Side-chain substitutions in a minibinder against a Bacillus DUF4183 protein

The target was a DUF4183 domain-containing protein from Bacillus.

Target sequence: MYISSTGQVGGLLNLSTLRIDLMNKTVETQVVNLLIFDTSVSPKATVFDETFNMPASSGTFRNFTPTIFPDQYEVVIRANTPNIVPFITGTAGVIGTLDANATFKSGDFFRWELPGAIVEL

Starting binder sequence: HHAALELIAKKPGNRYQVRVGKRIFNVRVEERGGRKGVRISLRDYEEMRADLAAAGFSEEEIDAIFAFMAENLDVLSAEEFAAAFEREFGRSLQ

The two are predicted to dock like this:
């Protein structure tokens, strides 16, 4: 199983929404799990957990717009391929201004493998 | 004495029963992207990891145990599997 994580993200003012864009770059349908944690508490708390299918060569997105945005958060993507490409944008304020500090390109993620398992997510 | 991880049975369709402590898990060896893996439900995956942690294995050791299963379940007998596991991880139940 492959994991992509933002790590802990914090110190952002008035963040209201994360948009998590995902691309399945494989020629197969992939099952993808999207997690968001509130890391301002110990142990960290799951505040978003969704599993979905992504058809071959397809894109999708999820918006995370909680009533109260965590002061510190982590976004985690789990899949059985390294070839789910993430992109995160964050918006702040009432008018939804893009926050560059809440923007994560694929290269901004920490990535590792939990080897030996094909987990039916 | 018993190993912390045992191959109990081999079944048709490249399927295996494995024991961790008091629980038996049903898994399948499958190749994906040119690599062998153990196909397992999310629930069974989390439970197997928890049972291995309760047996005293670290997260890094548990990762290595899944890699060990993926490489060995379809090529070793139950007896060979138990001996190889004990040699690699140095553990047994009780």
């Amino acid at each position: 199983m492959y994991i992509s994580s933002t790590g802990q993200v914090g110190g952002l003012l008035n963040l209201s929404t994360l948009r998590i864009d995902l691309m399945n770059k494989t020629v197969e349908t992939q099952v993808v799990n999207l997690l968001i944690f509130d890391t301002s508490v110990s142990p960290k708390a799951t505040v978003f957990d969704e599993t979905f299918n992504m058809p071959a060569s397809s894109g999708t997105f999820r918006n995370f717009t909680p009533t109260i945005f965590p002061d510190q958060y982590e976004v985690v993507i789990r899949a059985n391929t390294p070839n789910i490409v993430p992109f995160i944008t964050g918006t702040a304020g009432v008018i939804g201004t893009l926050d560059a500090n809440a923007t994560f390109k694929s290269g901004d993620f920490f990535r590792w493998e939990l080897p030996g398992a094909i987990v039916e997510l | 004495h018993h190993a912390a991880l045992e191959l109990i049975a081999k079944k048709p369709g490249n399927r295996y029963q494995v024991r961790v402590g008091k629980r038996i898990f049903n898994v399948r060896v499958e190749e994906r992207g040119g690599r062998k893996g153990v196909r397992i439900s999310l629930r069974d995956y989390e439970e197997m990891r928890a049972d291995l942690a309760a047996a005293g294995f670290s997260e890094e050791e548990i990762d290595a145990i899944f890699a060990f299963m993926a490489e060995n379940l379809d090529v070793l007998s139950a007896e060979e599997f138990a001996a190889a596991f004990e040699r690699e991880f140095g553990r047994s139940l009780q």

Every statement about binding rests on computed assessments of predicted structures, and neither structures nor outcomes were measured.

The first variant combined Ile40Phe and Tyr45Arg in the binder and was predicted to weaken binding greatly. Ile40, on strand 4, had formed backbone hydrogen bonds with target Ile118 and Glu120, while Tyr45, on helix 1, had rested against target Met1, Ala117 and Val119. The variant could not be placed reliably. Added bulk in the strand or a charge on a nonpolar patch could have been responsible.

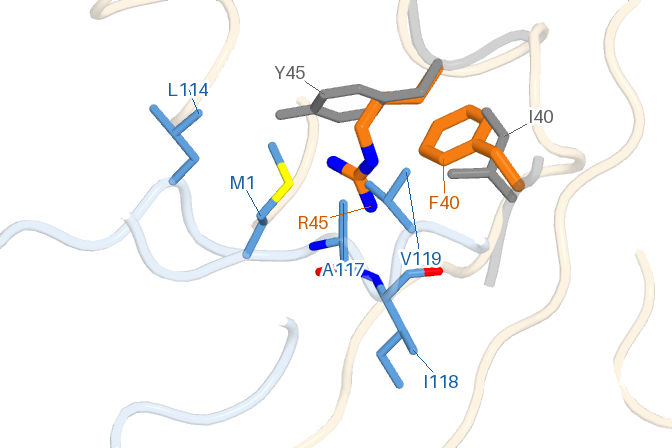
Ile40Phe and Tyr45Arg are laid onto the earlier pose near target Met1, Ile118 and Val119, with old side chains gray, new ones orange and target residues blue. These views use one predicted model apiece and draw its polar contacts as dashes; the text follows the consensus of the predictions, so the two can differ.

Asp63Glu, on binder helix 2, was strongly disfavored relative to the starting design. Aspartate had lain against target Pro115, and glutamate gave no dependable binding arrangement. Since the charge was unchanged, the extra methylene group may have been hard to accommodate.

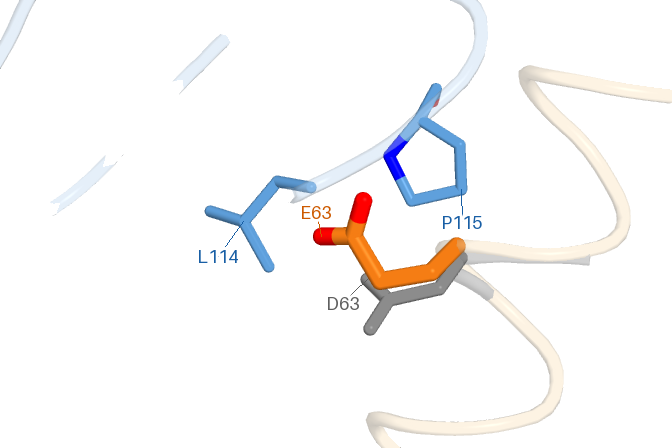
Asp63Glu is overlaid on the earlier pose beside target Leu114 and Pro115.

Asp63Ala was predicted to weaken binding, so the starting design was kept. The position of the binder became uncertain. Trimming the side chain to a methyl group plausibly removed useful contact with target Pro115.

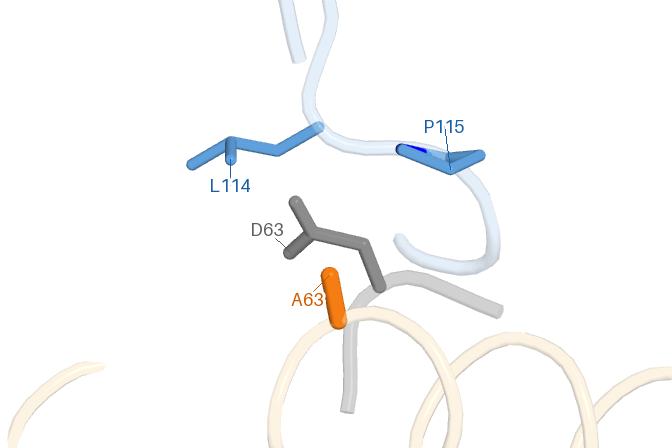
Asp63Ala is shown with target Leu114 and Pro115.

The calculation disfavored the pair Arg35Gln and Glu46Leu. Arg35, in a binder loop, had made a hydrogen bond to target Tyr2 and a salt bridge to target Glu113, whereas Glu46 on helix 1 had only grazed target Arg78. No reliable complex emerged. Both substitutions removed a charge facing an opposite one on the target, but their effects could not be separated.

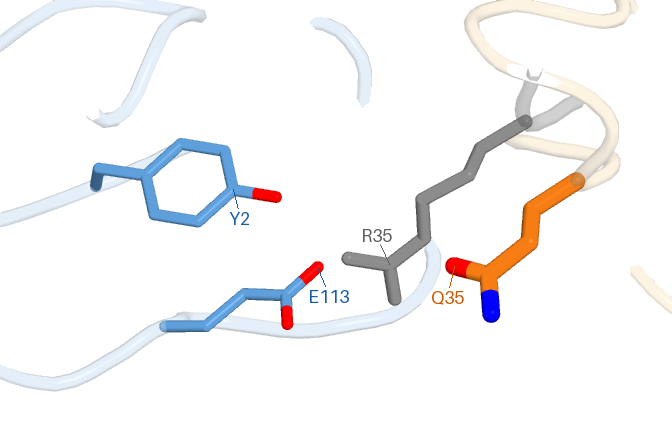
Arg35Gln is shown with target Tyr2 and Glu113.

Arg32Pro together with Ala67Val was predicted to strengthen binding, and this variant became the best design so far. Loop residue Arg32 had only brushed target Glu28, Gln30, Asn80 and Ile118, whereas proline settled against Ile118. On helix 2, valine kept alanine's contact with target Pro115. Binder Arg39 gained contact with target Ile118 but lost its salt bridge to Glu120, and binder Glu30 and Ala70 lost their packing against target Ile118 and Gly116, respectively. A better nonpolar fit may have outweighed these losses, although neither substitution could be credited alone.

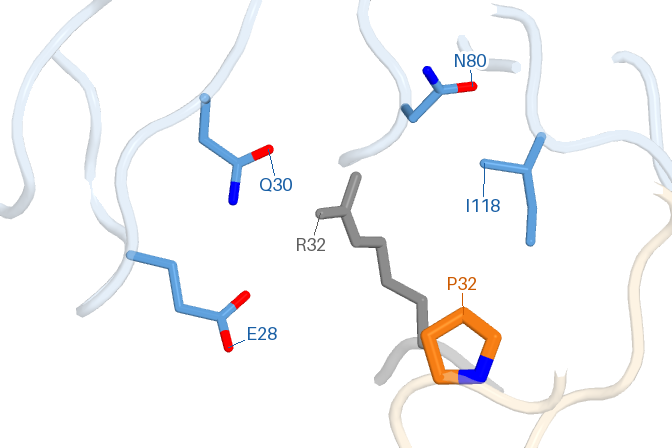
Arg32Pro is shown with target Glu28, Gln30, Asn80 and Ile118.

On this new background, Arg35Lys with Tyr45Glu was heavily disfavored. Arg35 had bonded to target Tyr2 and Glu113, and Tyr45 had covered target Met1, Leu114, Ala117 and Val119. The variant yielded no trustworthy structure of the complex. A carboxylate would be expected to suit that hydrophobic surface poorly, though this pair alone could not establish the cause.

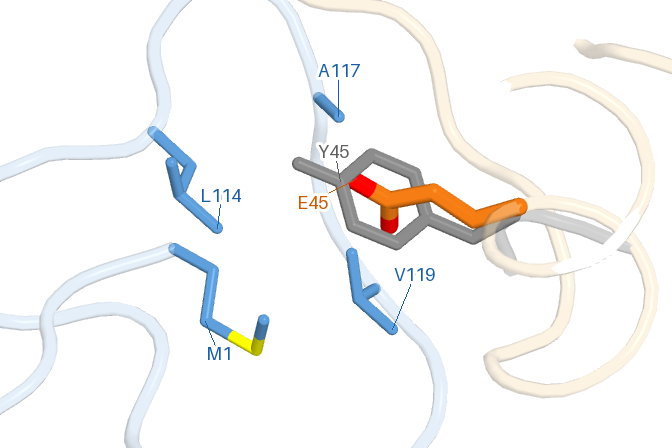
Tyr45Glu is superimposed on the earlier pose near target Met1, Leu114, Ala117 and Val119.

Gly37Leu, on binder strand 4, was favored by the calculation and carried forward. Glycine had scarcely reached target Gly116 and Ile118, while leucine lay against both. Binder Leu42 also gained contact with target Leu121, and binder Phe66 lost contact with target Ala117. The new side chain probably covered nonpolar surface left open beside the paired strands.

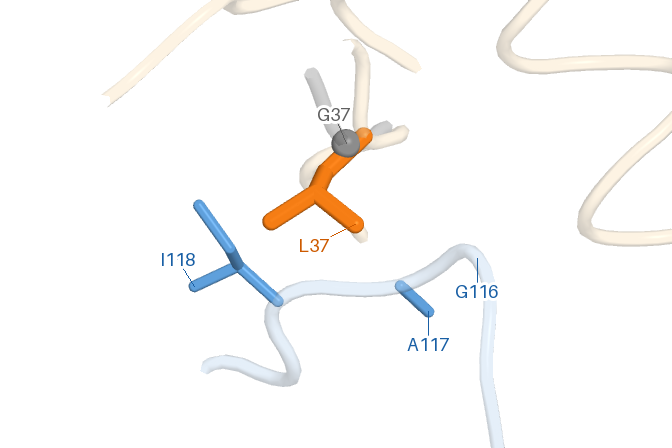
Gly37Leu is shown with target Gly116, Ala117 and Ile118.

Arg39Leu, further along the same strand, was predicted to weaken binding sharply. Arginine had stretched across target Ile118 and Glu120, and with leucine the binder had no well-defined placement. Leucine could in principle match the isoleucine, but it offered nothing to complement the glutamate.

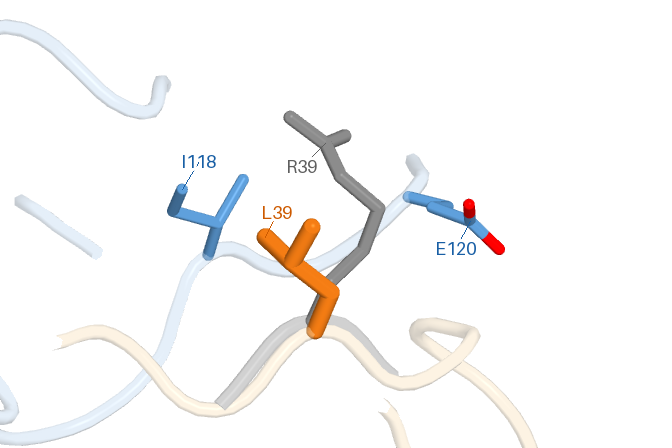
Arg39Leu is laid onto the earlier pose beside target Ile118 and Glu120.

Leu37Met left predicted binding about the same, and leucine was retained. Methionine kept the contacts with target Gly116 and Ile118 and added Ala117, while binder Arg39 lost its contact with target Ile118. Either hydrophobic side chain appeared able to fill this space.

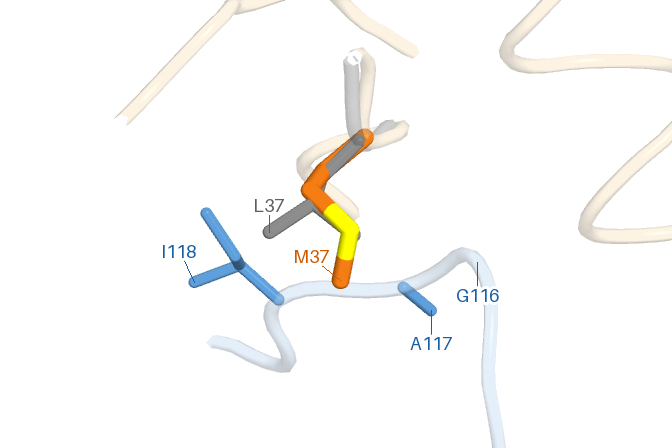
Leu37Met is shown with target Gly116, Ala117 and Ile118.

The calculation strongly disfavored Glu46Trp. In the best design so far, this helix 1 glutamate formed a salt bridge with target Arg78, and tryptophan instead leaned on target Leu114. The new hydrophobic contact apparently could not make up for the lost charge pair or the added bulk.

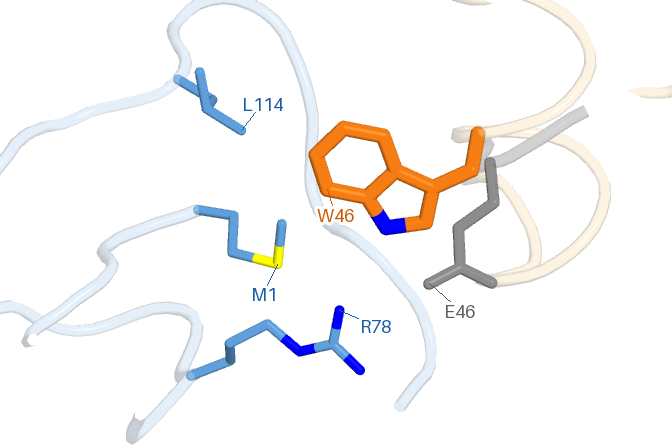
Glu46Trp is shown with target Met1, Arg78 and Leu114.

Arg35Lys alone made little difference to predicted binding and was not adopted. Lysine preserved the loop's salt bridge with target Glu113, suggesting that either positive side chain would serve. This pointed to Tyr45Glu as the likely source of harm in the earlier pair, although the background had since changed.

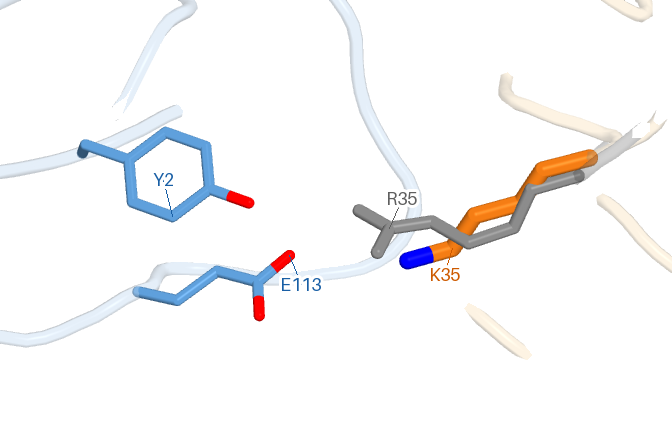
Arg35Lys is shown with target Tyr2 and Glu113.

Arg39Tyr was predicted to weaken binding greatly. Tyrosine still touched target Ile118 and Glu120, and binder Arg28 gained a salt bridge to that glutamate. However, binder Pro32 lost contact with target Ile118, as did binder Val38 with target Ala117. The rigid, uncharged ring may have disturbed the packing around it.

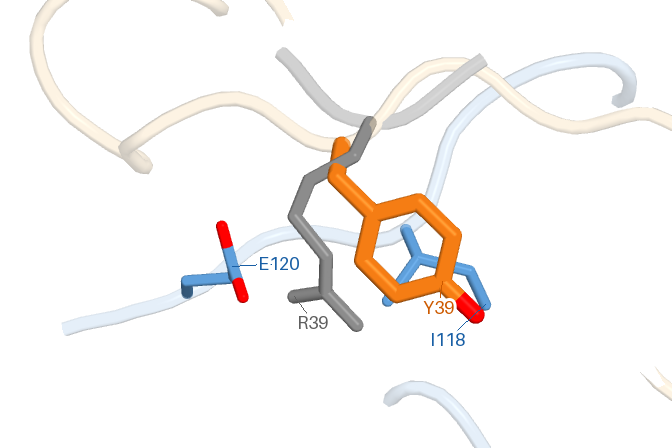
Arg39Tyr is shown with target Ile118 and Glu120.

Arg39Lys was disfavored, though less severely than leucine or tyrosine, and arginine stayed. Lysine maintained the contacts with target Ile118 and Glu120, but binder Val38 no longer met target Ala117. Taken together, these substitutions suggested that positive charge helped near the target glutamate even without a steady salt bridge, and that arginine's reach or flat guanidinium group added something more.

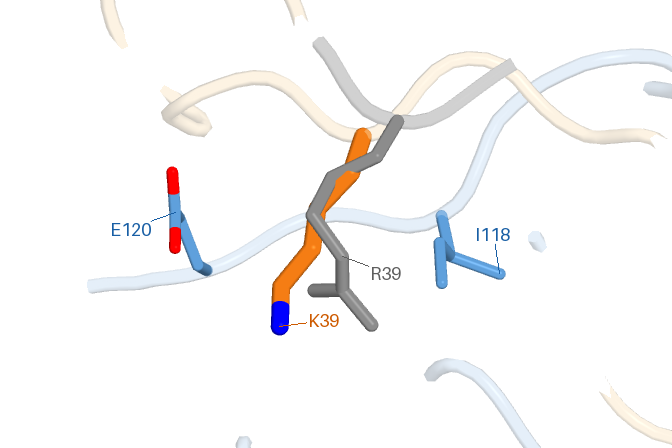
Arg39Lys is shown with target Ile118 and Glu120.

Asp63Asn was predicted to strengthen binding and was incorporated into the best design so far. Asparagine sat against target Pro115 just as aspartate had, so the contacts did not explain the gain. Given the earlier glutamate and alanine results, the site may prefer a side chain of aspartate's size without its charge, which is costly to shield from water.

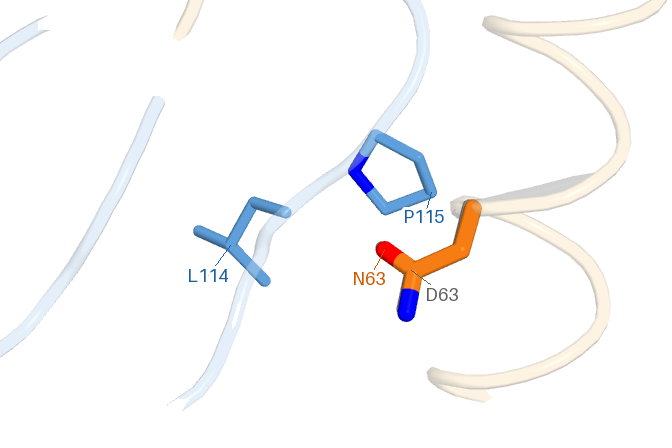
Asp63Asn is shown with target Leu114 and Pro115.

Phe66Asn and Ala70Gln, introduced together on helix 2, were strongly disfavored. Phe66 had covered target Gly116, which Ala70 only skimmed, and the variant could not be positioned with confidence. Glycine leaves its backbone accessible to a flat ring, so losing phenylalanine was a plausible cause, but crowding by glutamine could not be excluded.

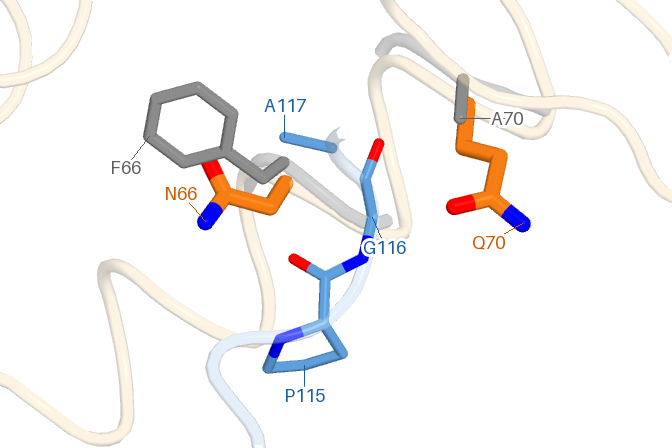
Phe66Asn and Ala70Gln are overlaid on the earlier pose near target Pro115, Gly116 and Ala117.

Tyr45Trp was essentially neutral in the calculation, and tyrosine was kept. Tryptophan retained contact with target Met1, Leu114 and Val119 but not Ala117. The patch seemed to accept either large aromatic ring, with no evident need for the tyrosine hydroxyl.

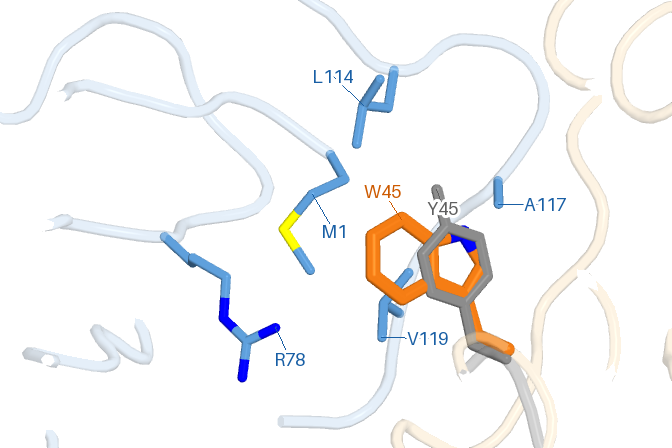
Tyr45Trp is shown with target Met1, Arg78, Leu114, Ala117 and Val119.

Combining Lys11Leu with Tyr45Trp left predicted binding about level, and neither was carried forward. Tryptophan again lay on target Met1, Leu114 and Val119. Binder position 11, on strand 1, made no persistent target contact as lysine or leucine, consistent with its lack of added effect.

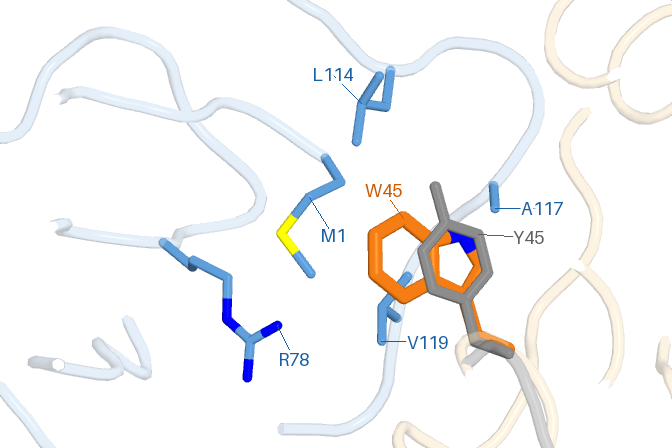
Tyr45Trp is shown beside target Met1, Arg78, Leu114, Ala117 and Val119.

Glu61Gln, on binder helix 2, was neither favored nor disfavored and was not retained. Neither side chain engaged the target consistently, which probably explained why removing the charge mattered little.

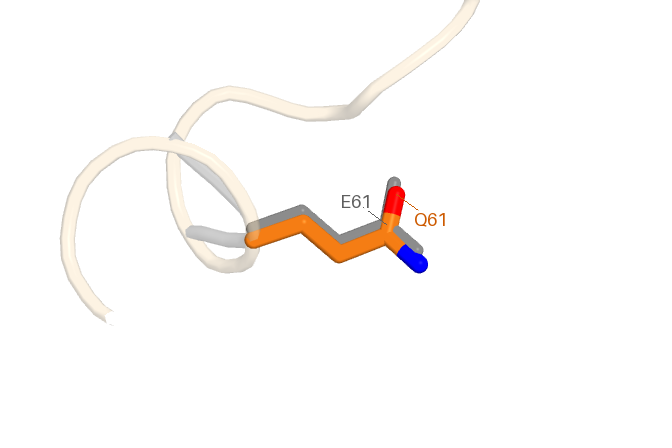
Glu61Gln is shown with no target residue near enough to be drawn.

The best design overall carried Arg32Pro, Gly37Leu, Asp63Asn and Ala67Val. It was predicted to bind far better than the starting design, and its interface was modelled with confidence.

Final binder sequence: HHAALELIAKKPGNRYQVRVGKRIFNVRVEEPGGRKLVRISLRDYEEMRADLAAAGFSEEEINAIFVFMAENLDVLSAEEFAAAFEREFGRSLQ

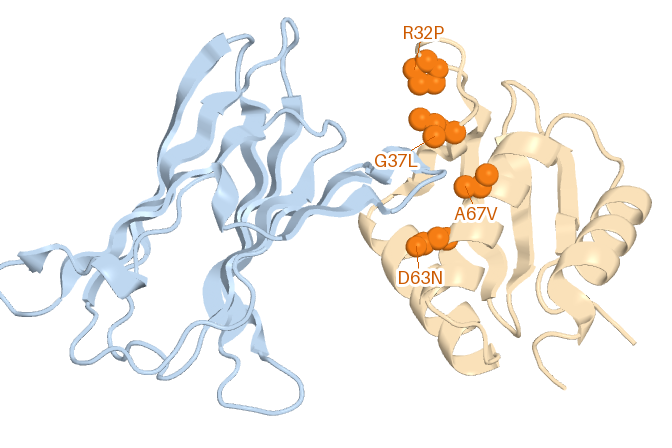
The whole final complex is shown with the target pale blue, the binder pale orange and the side chains that differ from the start as orange spheres.

Overall, the predictions favored a binder that paired with the target's C-terminal strand and covered its nonpolar surroundings. Binder Val38, Ile40 and Leu42 supplied the backbone hydrogen bonds along target Gly116, Ile118 and Glu120, and Leu42 also lay against target Val119 and Leu121. Around this core, the preferred binder side chains were leucine or methionine at 37 beside target Ile118, a large aromatic at 45 over target Met1, Leu114 and Val119, and asparagine at 63 against target Pro115. Binder Pro32 and Val67 were favored as a pair, and Phe66 remained over target Gly116.

Among the binder's charged positions, the predictions favored arginine at 39 beside target Glu120 and glutamate at 46 opposite target Arg78. Position 35 accepted arginine or lysine, although its salt bridge to target Glu113 was not among the final design's contacts. The changes to avoid, by these calculations, were replacing Arg39, placing tryptophan at 46, lengthening or truncating residue 63 and, on the less direct evidence of paired substitutions, putting a charge at 45 or removing the ring at 66.